# Binder replacements around a helical proline in a Kineococcus target

A proline on a short helix sits between the two halves of this site, with a largely nonpolar patch on one side and loops rich in arginine and lysine on the other. The target is a molybdenum cofactor sulfurase middle domain-containing protein from Kineococcus, possibly just one domain of it.

Target sequence: MSVTGTLHSIGLFPVKSTGGLSPTSAALDADGLVGDRGFAVVDATGAALRAKSHPALAGLQVLGPPGAPRLQVPGGVSLADLLGVPGARLAPVAGGARQVEAVHVVSRRQRTAPGAGDTARANLVVDLHGGPEPDAGDWVGGTLRVGDVELEVVGVPRHCGGVFARVLRGGTVRNGDVAELRPGTPG

Starting minibinder, 67 residues: QTEEEFRRFKDNMQRYARGGGSAYDDDDDDDDDDAAARAATEEAFERFRRLYQRYLNGKRSFESYLQ

Predicted complex (target, then binder):
């Protein structure tokens, strides 16, 4: 049936493949967390770079507000030199809907489980303790309510713990908000 | 300060390398070339090391000039 808990923390990642922010509250709309992944580092042609091919991106700290982020490149070296990509620059992501699974959610239990991988980039970390916590696959097809926000769980990541969810009803979430999971596969 | 920036950058890349990197990219594709990803990671650390060494050499030269 349902499992209750609280929102433990929020992760917001304004620039694809780079470091993030830990706000105490965040807004969600149909596209996910507002300010999440709205920017990318691009090459001279405008193509977005990925951490898989340019891992130095994962080392970059994001500064400033999520709608106007800056990248802290160590020692004042240029972004292009750090990445080995001439013309590399920070740019807004063009277009609207850029992802099907807008929100990565992880429970504290899932984060510490064997094989969890790196969940440091989860958008919402929930602490579920008001009943037995279902395995991540059993969340799929269910709903997670955080405060007044409602999410539908649509899948699991292939390489790390947690679930992917899309926003059914937007709003603002805050650390400490009540969370309620209604799993997709009732026991 | 600048040395702390280099350390933080290194720590972040090490965390990425330990985690396998899937959470950092927007596509969760299962067809990753692990050898290519490891090579890219090794190259990123080597590039960082060269840039940091260049920073240290510049700092030493400036400090010698002031003496």
């Amino acid at each position: 049936m349902s499992v209750t808990g609280t929102l433990h923390s929020i992760g917001l990642f304004p620039v694809k493949s780079t470091g993030g922010l830990s706000p105490t509250s965040a807004a969600l709309d149909a596209d996910g967390l507002v300010g999440d992944r709205g920017f990318a580092v691009v090459d001279a042609t405008g193509a977005a770079l990925r951490a898989k091919s340019h891992p130095a991106l994962a080392g970059l700290q994001v500064l400033g507000p999520p709608g106007a982020p800056r990248l802290q490149v160590p020692g004042g070296v240029s972004l292009a030199d750090l990445l080995g990509v001439p013309g590399a620059r920070l740019a807004p992501v063009a277009g609207g809907a850029r992802q099907v699974e807008a929100v990565h959610v992880v429970s504290r239990r899932q984060r510490t489980a064997p094989g969890a991988g790196d969940t440091a980039r989860a958008n919402l970390v929930v602490d579920l303790h008001g009943g037995p916590e279902p395995d991540a696959g059993d969340w799929v097809g269910g709903t997670l309510r955080v405060g007044d926000v409602e999410l539908e769980v649509v899948g699991v990541p292939r390489h790390c713990g947690g679930v992917f969810a899309r926003v059914l009803r937007g709003g603002t979430v805050r650390n400490g908000d009540v969370a309620e999971l209604r799993p997709g596969t009732p026991g | 300060q600048t040395e702390e920036e280099f350390r933080r950058f290194k720590d972040n890349m090490q965390r990425y390398a330990r985690g396998g990197g899937s959470a950092y990219d927007d596509d969760d594709d299962d067809d990753d070339d692990d050898a290519a990803a490891r090579a890219a990671t090794e190259e990123a650390f080597e590039r960082f090391r060269r840039l940091y060494q260049r920073y240290l050499n510049g700092k030493r030269s400036f400090e010698s000039y002031l003496q």

Every structure and binding effect described here is predicted by computation rather than measured.

The proline is target P55, and both binder helices touch it. Helix 1 also sets F9 among target A56, G59, L60, P74 and L82, while the binder's aspartate-rich connecting loop meets target K16, R37, R50, K52 and R158. Each step makes replacements in the running best binder and is compared with it.

## Step 1: F6D/D28T/D30A/A44K

Taken as a set, F6D/D28T/D30A/A44K appears to strongly disfavor predicted binding. The variant cannot be placed reliably, so only the old contacts offer clues. Charges replace the nonpolar side chains facing target P74 and P55, and the loop gives up acids beside target R158. Any of these could be costly. The starting design stays.

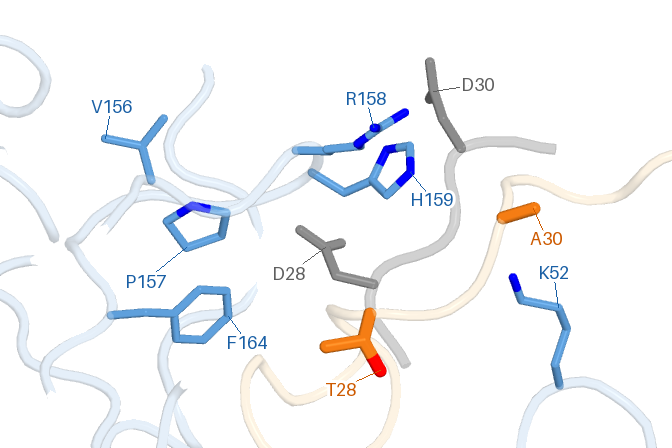
D28T/D30A overlaid on the earlier pose, with old side chains gray, new ones orange, and target residues including P157, R158 and F164 blue. These views use one predicted model apiece and draw its polar contacts as dashes; the description keeps to bonds found in a majority of the models.

## Step 2: M13L/S61R

With M13L/S61R, predicted binding goes up, and this becomes the running best. In helix 1, M13 touches target A56, whereas L13 rests on P55; binder A44 now reaches target A56. Position 61 in helix 2 has no lasting contact either way. A better fit of branched leucine against the proline ring is the likelier explanation, though neither replacement is tested alone.

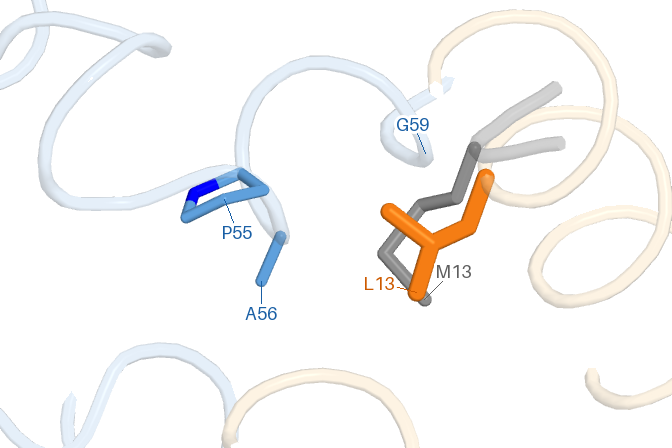
M13L beside target P55, A56 and G59.

## Step 3: G21H/D27E

The G21H/D27E variant is predicted to bind about as well as the running best, and is not kept. Loop position 21 stays clear of the target. E27 gives up the salt bridge to target R50 and only grazes R158, while binder D30 loses its own bridge to R158. These ion pairs seem dispensable, perhaps because other acids lie nearby.

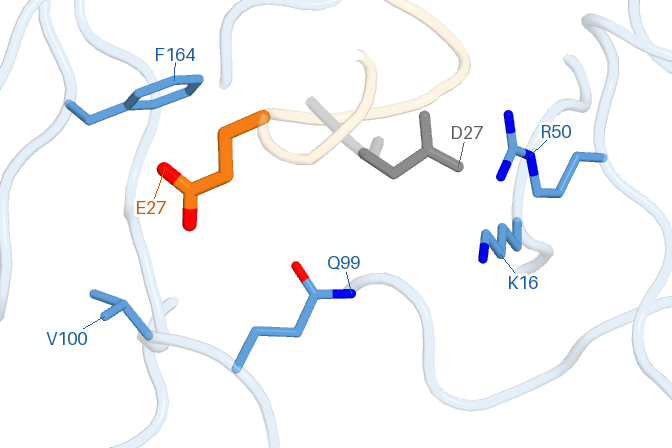
D27E with target K16, R50 and Q99.

## Step 4: Y16W/D25E/D26S/L51G

Against the target, the Y16W/D25E/D26S/L51G form is predicted to perform far worse than the running best. W16 keeps the tyrosine's packing but lacks its hydrogen bond to the target A51 backbone. In the loop, E25 trades hydrogen bonds with target K16, S17, A51 and K52 for a salt bridge to R121, and S26 loses the bridge to target R37. G51 removes helix 2's side chain from target V77 and L82. Both polar and nonpolar losses plausibly contribute.

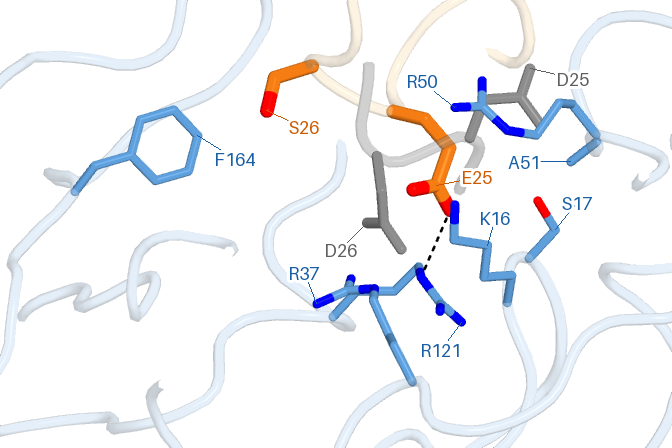
D25E/D26S among target S17, R37, R50, A51 and R121.

## Step 5: E5R/Y16W/A23F/D31G

E5R/Y16W/A23F/D31G, spanning helix 1 and the loop, is predicted to disfavor binding. R5 and W16 lose hydrogen bonds to the target backbone at G75 and A51, respectively, and position 31 remains out of contact. F23 spreads over target S17, A51, A58 and R121, while binder Y24 leaves S17. The new ring may displace its neighbor more than it adds to the interface.

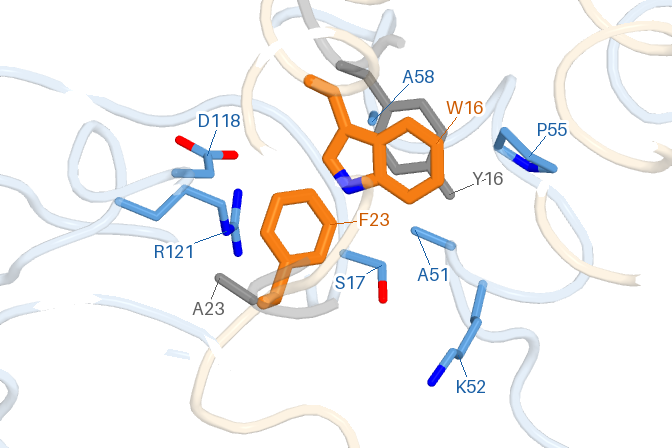
Y16W/A23F near target S17, A51, P55, A58 and R121.

## Step 6: Q1S/S22R/D32F/L51I

Taken together, Q1S/S22R/D32F/L51I appears to favor predicted binding, and all four replacements are carried forward. In the loop, R22 adds a hydrogen bond to target H159, and F32 lies against target K52, where D32 has no steady hold in the preceding design. I51 keeps leucine's contacts with target V77 and L82, and position 1 stays uninvolved. Arginine's reach and a ring against lysine's long side chain could explain the gain, but their effects are not separated.

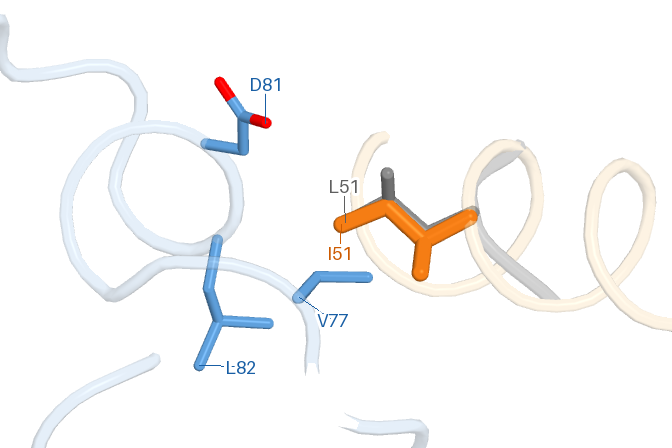
L51I beside target V77, D81 and L82.

## Step 7: L13Q/T41D

With L13Q/T41D, predicted binding goes down sharply. In the running best, L13 and T41 meet target P55 from different helices; the variant yields no dependable arrangement. A proline ring offers no hydrogen-bonding partner to an amide or carboxylate, so flanking it with these groups is probably unfavorable.

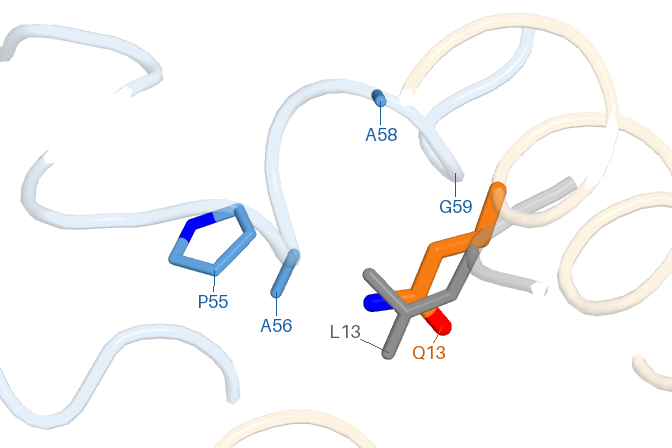
L13Q with target P55, A56, A58 and G59.

## Step 8: F6E/F9W

The F6E/F9W variant is expected to bind far less avidly than the running best. W9 retains the phenylalanine's neighbors and adds a hydrogen bond to the target A56 backbone. E6, however, only brushes target P74, where F6 covers P74 and G75, and binder E5 loses its hold on both. Stripping that cover may be the main cost, though crowding by tryptophan cannot be excluded.

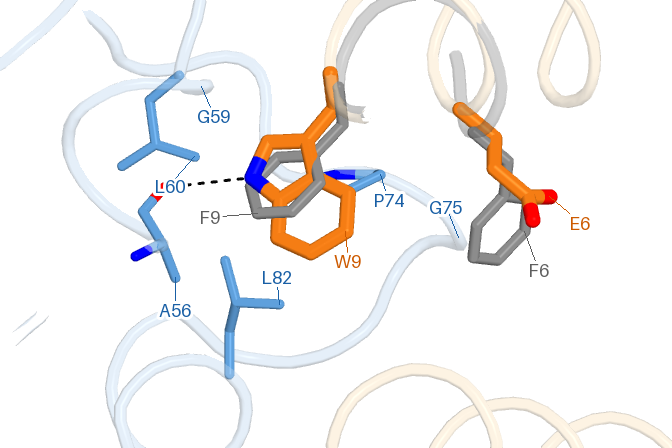
F6E/F9W among target A56, L60, P74, G75 and L82.

## Step 9: R8E/N12E/Y24A/I51K

The R8E/N12E/Y24A/I51K form performs far worse than the running best in the prediction. Its placement is too uncertain to read new contacts. Y24A removes the ring lying against target S17, A58 and R121, and I51K puts a charge where helix 2 meets nonpolar target V77 and L82. Helix 1 also swaps side chains that hydrogen-bond to target Q61, Q72 and G59 for acids. No single cause stands out.

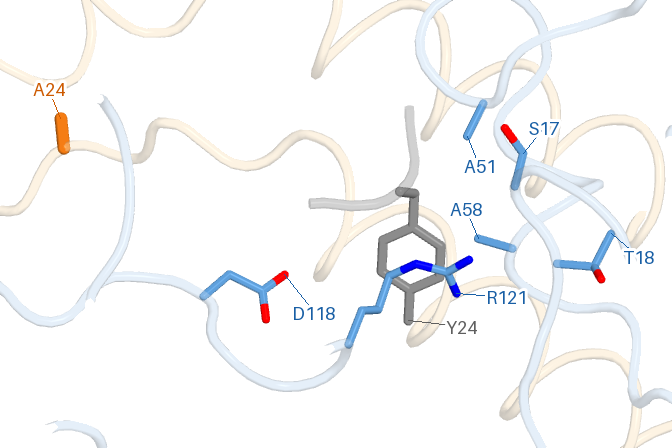
Y24A overlaid on the earlier pose, near target S17, A58 and R121.

## Step 10: F6K/A40M

F6K/A40M, within the binder's contact surface, is predicted to disfavor binding heavily. M40 on helix 2 reaches target S53 as well as P55, but neighboring binder T41 comes off the proline. K6 scarcely meets target P74, and binder E5 loses its hydrogen bond to target G75. Alongside the acidic replacements, this suggests that position 6 suits neither charge, although methionine may share the blame.

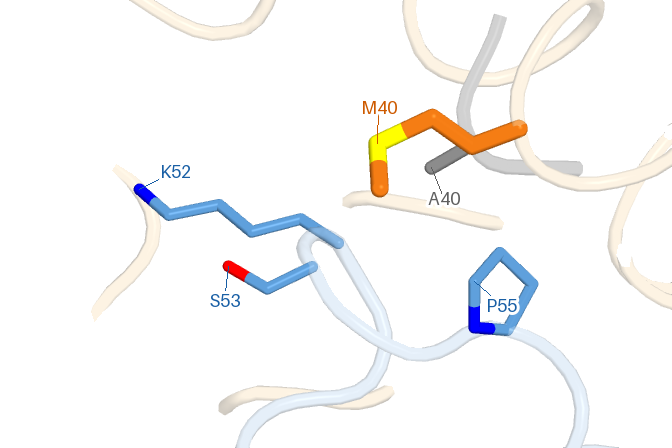
A40M beside target K52, S53 and P55.

## Step 11: F6L/N12D/R22F/D26H

As a group, F6L/N12D/R22F/D26H appears to disfavor predicted binding. L6 still covers target P74 and G75. D12 and F22 remain against target G59 and H159, respectively, but lose their hydrogen bonds, consistent with the removal of side-chain donors. H26 leaves target R37 for H104 and F164. Retained packing seems insufficient to offset the lost polar contacts.

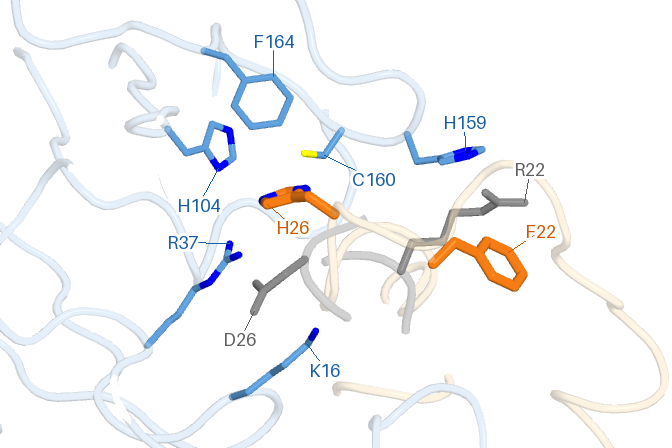
R22F/D26H with target R37, H104, H159 and F164.

## Step 12: E5L/F6I/D25E/R47K

For E5L/F6I/D25E/R47K, computed binding goes down. L5 loses the hydrogen bond to target G75, and I6 only skims P74 and G75. E25 keeps a hydrogen bond to target K52 but drops those to S17 and A51, again suggesting that glutamate is too long here. On helix 2, K47 gains a bond to the target D81 backbone while leaving L83 and G84.

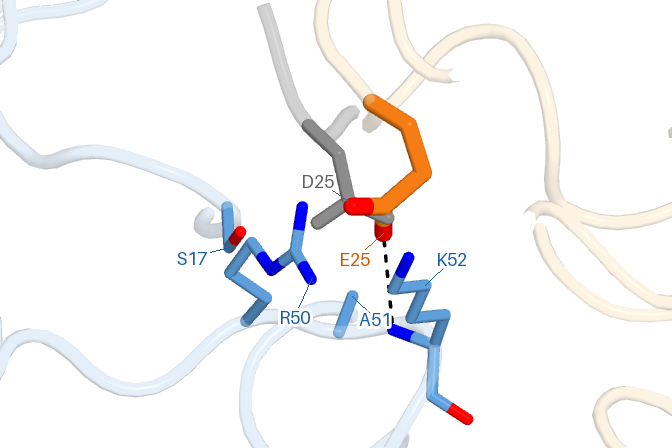
D25E beside target S17, R50, A51 and K52.

## Step 13: F6L/Y24R/A40L/A44Q

The F6L/Y24R/A40L/A44Q variant is predicted to bind much less avidly than the running best. No trustworthy complex emerges. Arginine at position 24 would bring a positive charge toward target R121, and larger side chains at 40 and 44 might push helix 2 away from target P55. Both explanations rest on the old contacts alone, and the smaller L6 may also matter.

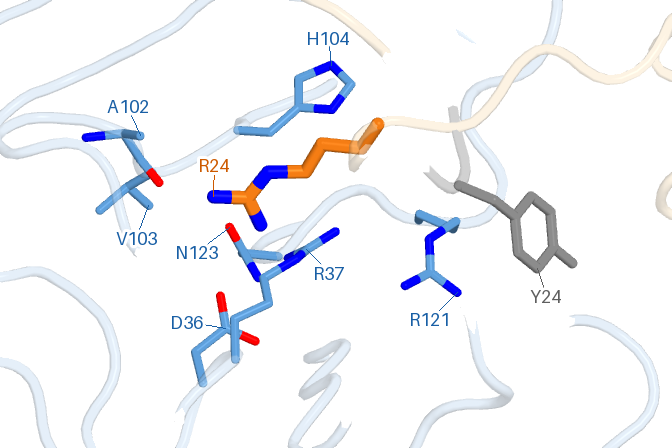
Y24R overlaid on the earlier pose, with target D36, R37, H104 and R121.

## Step 14: R8Q/Y16Q/R22K/R47M

Against the target, the modelled R8Q/Y16Q/R22K/R47M form performs far worse than the running best. The binder shifts. Q16 keeps only target A58 from the tyrosine's footprint, and binder L13 slides off target P55. Q8 loses the hydrogen bond to target Q72, K22 loses the one to target H159, and M47 retains only target L82. Losing the ring at 16 plausibly helps unseat helix 1.

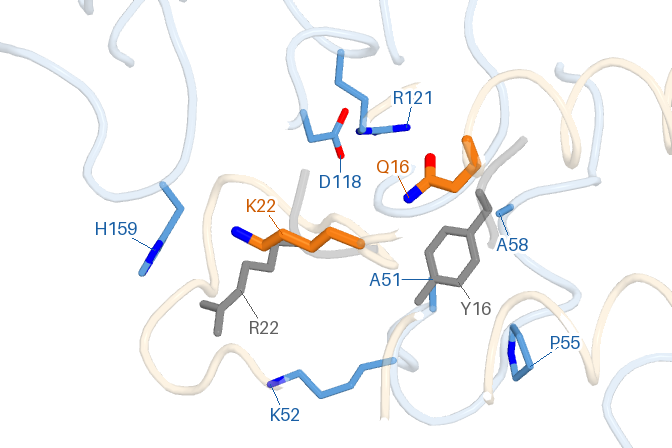
Y16Q/R22K with target A51, P55, A58, D118 and H159.

## Step 15: R8H/Y16F/D26W/R47I

Within the binding region, R8H/Y16F/D26W/R47I is predicted to disfavor binding. F16 preserves the packing on target A51, P55 and A58 but has no hydroxyl to bond to the A51 backbone. H8 keeps only target Q61, I47 keeps only target L82, and W26 moves from target R37 to E101 and F164. A ring alone may not suffice at 16, though the accompanying replacements cloud that reading.

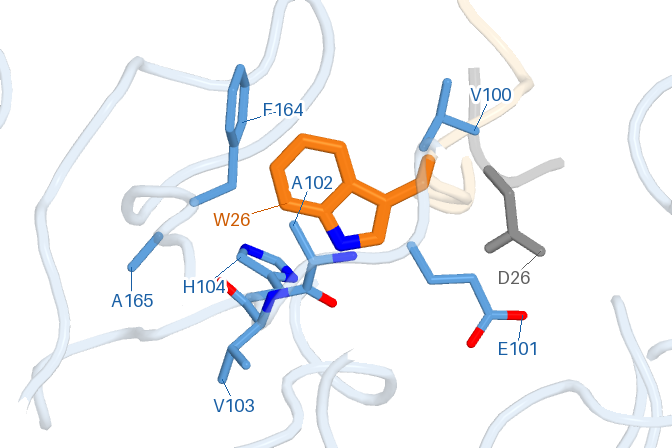
D26W near target E101, H104 and F164.

## Step 16: A23G/D26Y/D30R/T41I

Taken as a whole, A23G/D26Y/D30R/T41I appears neutral for predicted binding and is not kept. Salt bridges to target R37 and R158 disappear, and G23 leaves target D118 and R121. In possible compensation, Y26 hydrogen-bonds to target H104 and rests against F164, while binder Y24 picks up hydrogen bonds to target R121. I41 stays on target P55, as suits a nonpolar side chain.

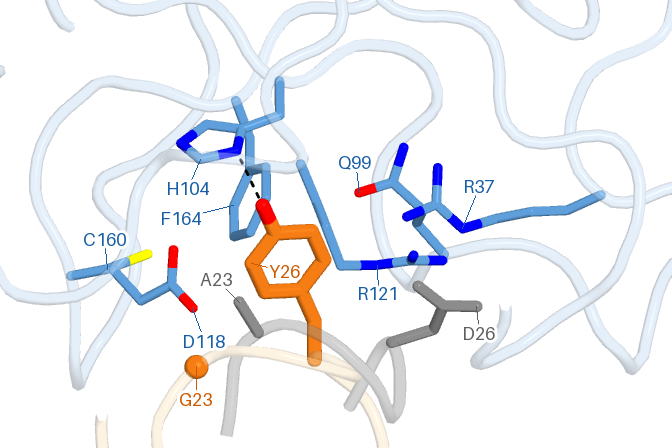
A23G/D26Y among target R37, H104, D118, R121 and F164.

## Step 17: F9Y/Y16G

With F9Y/Y16G, predicted binding falls steeply. Y9 gains a hydrogen bond to the target A56 backbone but loses L60, and G16 has no side chain to cover target A51 and P55. The binder moves, taking L13 off the proline as in step 14. The missing ring is a plausible cause, and a hydroxyl in the nonpolar surroundings of position 9 may add to the cost.

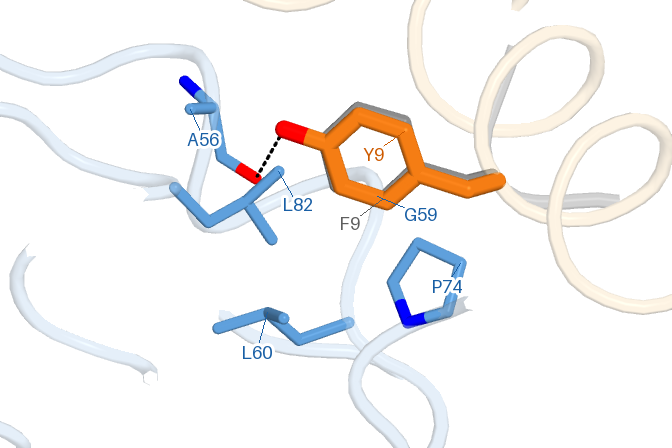
F9Y among target A56, G59, L60, P74 and L82.

## Step 18: R8A/D26Y/T41I/R60A

The R8A/D26Y/T41I/R60A variant is expected to bind about as well as the running best, which stays in place. Y26 again finds target H104 and F164, I41 stays against target P55, and binder position 60 remains outside the interface. A8 gives up the hydrogen bonds to target Q61 and Q72, so these seem either minor or offset by the other changes.

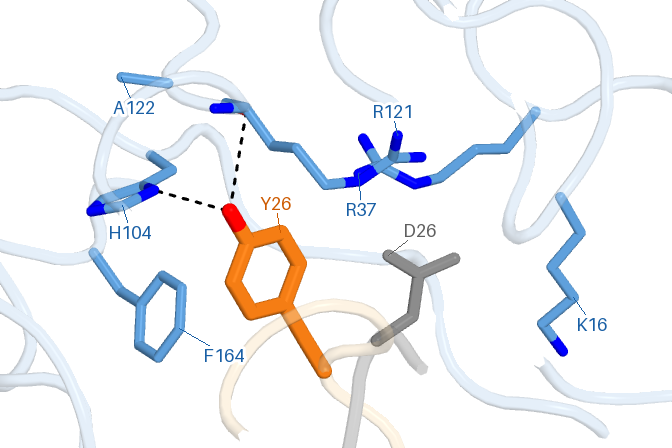
D26Y with target R37, H104 and F164.

## The overall best: Q1S/M13L/S22R/D32F/L51I/S61R

The best design combines steps 2 and 6. Its predicted binding is far better than that of the starting design, and its interface is modelled with confidence.

Final sequence: STEEEFRRFKDNLQRYARGGGRAYDDDDDDDFDDAAARAATEEAFERFRRIYQRYLNGKRRFESYLQ

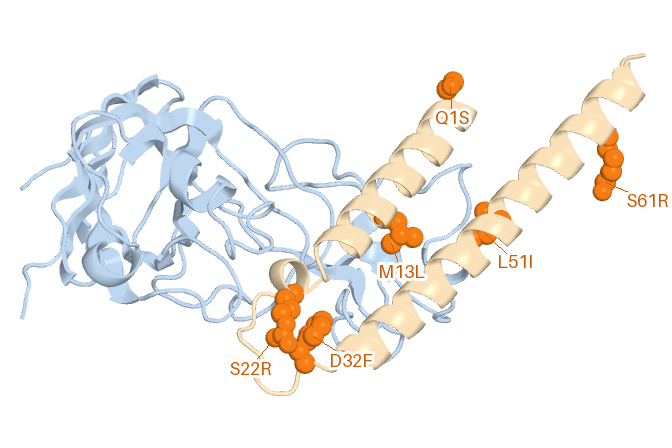
The whole final complex, with the target pale blue, the binder pale orange and side chains that differ from the start as orange spheres.

## What this target wants from a binder

Every step combines replacements, so preferences at single positions are inferences. On the binder's helices, the predictions favor nonpolar cover: F6 on target P74 and G75, F9 between target A56 and L82, L13 on target P55, and isoleucine or leucine at 51 against target V77 and L82. Y16 supplies both a ring for target P55 and a hydroxyl for the A51 backbone. Every variant that replaces binder F6, F9, Y16, E5, N12 or R47 fares worse.

In the binder's loop, the predictions favor aromatic Y24 against target S17 and R121, and the short acid D25 beside target S17, A51 and K52. The pairing of R22 at target H159 with F32 at target K52 is also favored. Binder positions 8, 26, 27 and 30 look more forgiving, since each can lose its polar contacts in a variant with about the same predicted binding.

The predictions argue against charge at binder positions 6 and 51, glutamine at 13 with aspartate at 41, side chains larger than alanine at 40 and 44, glutamate at 25, and removal of the rings at 16 and 24.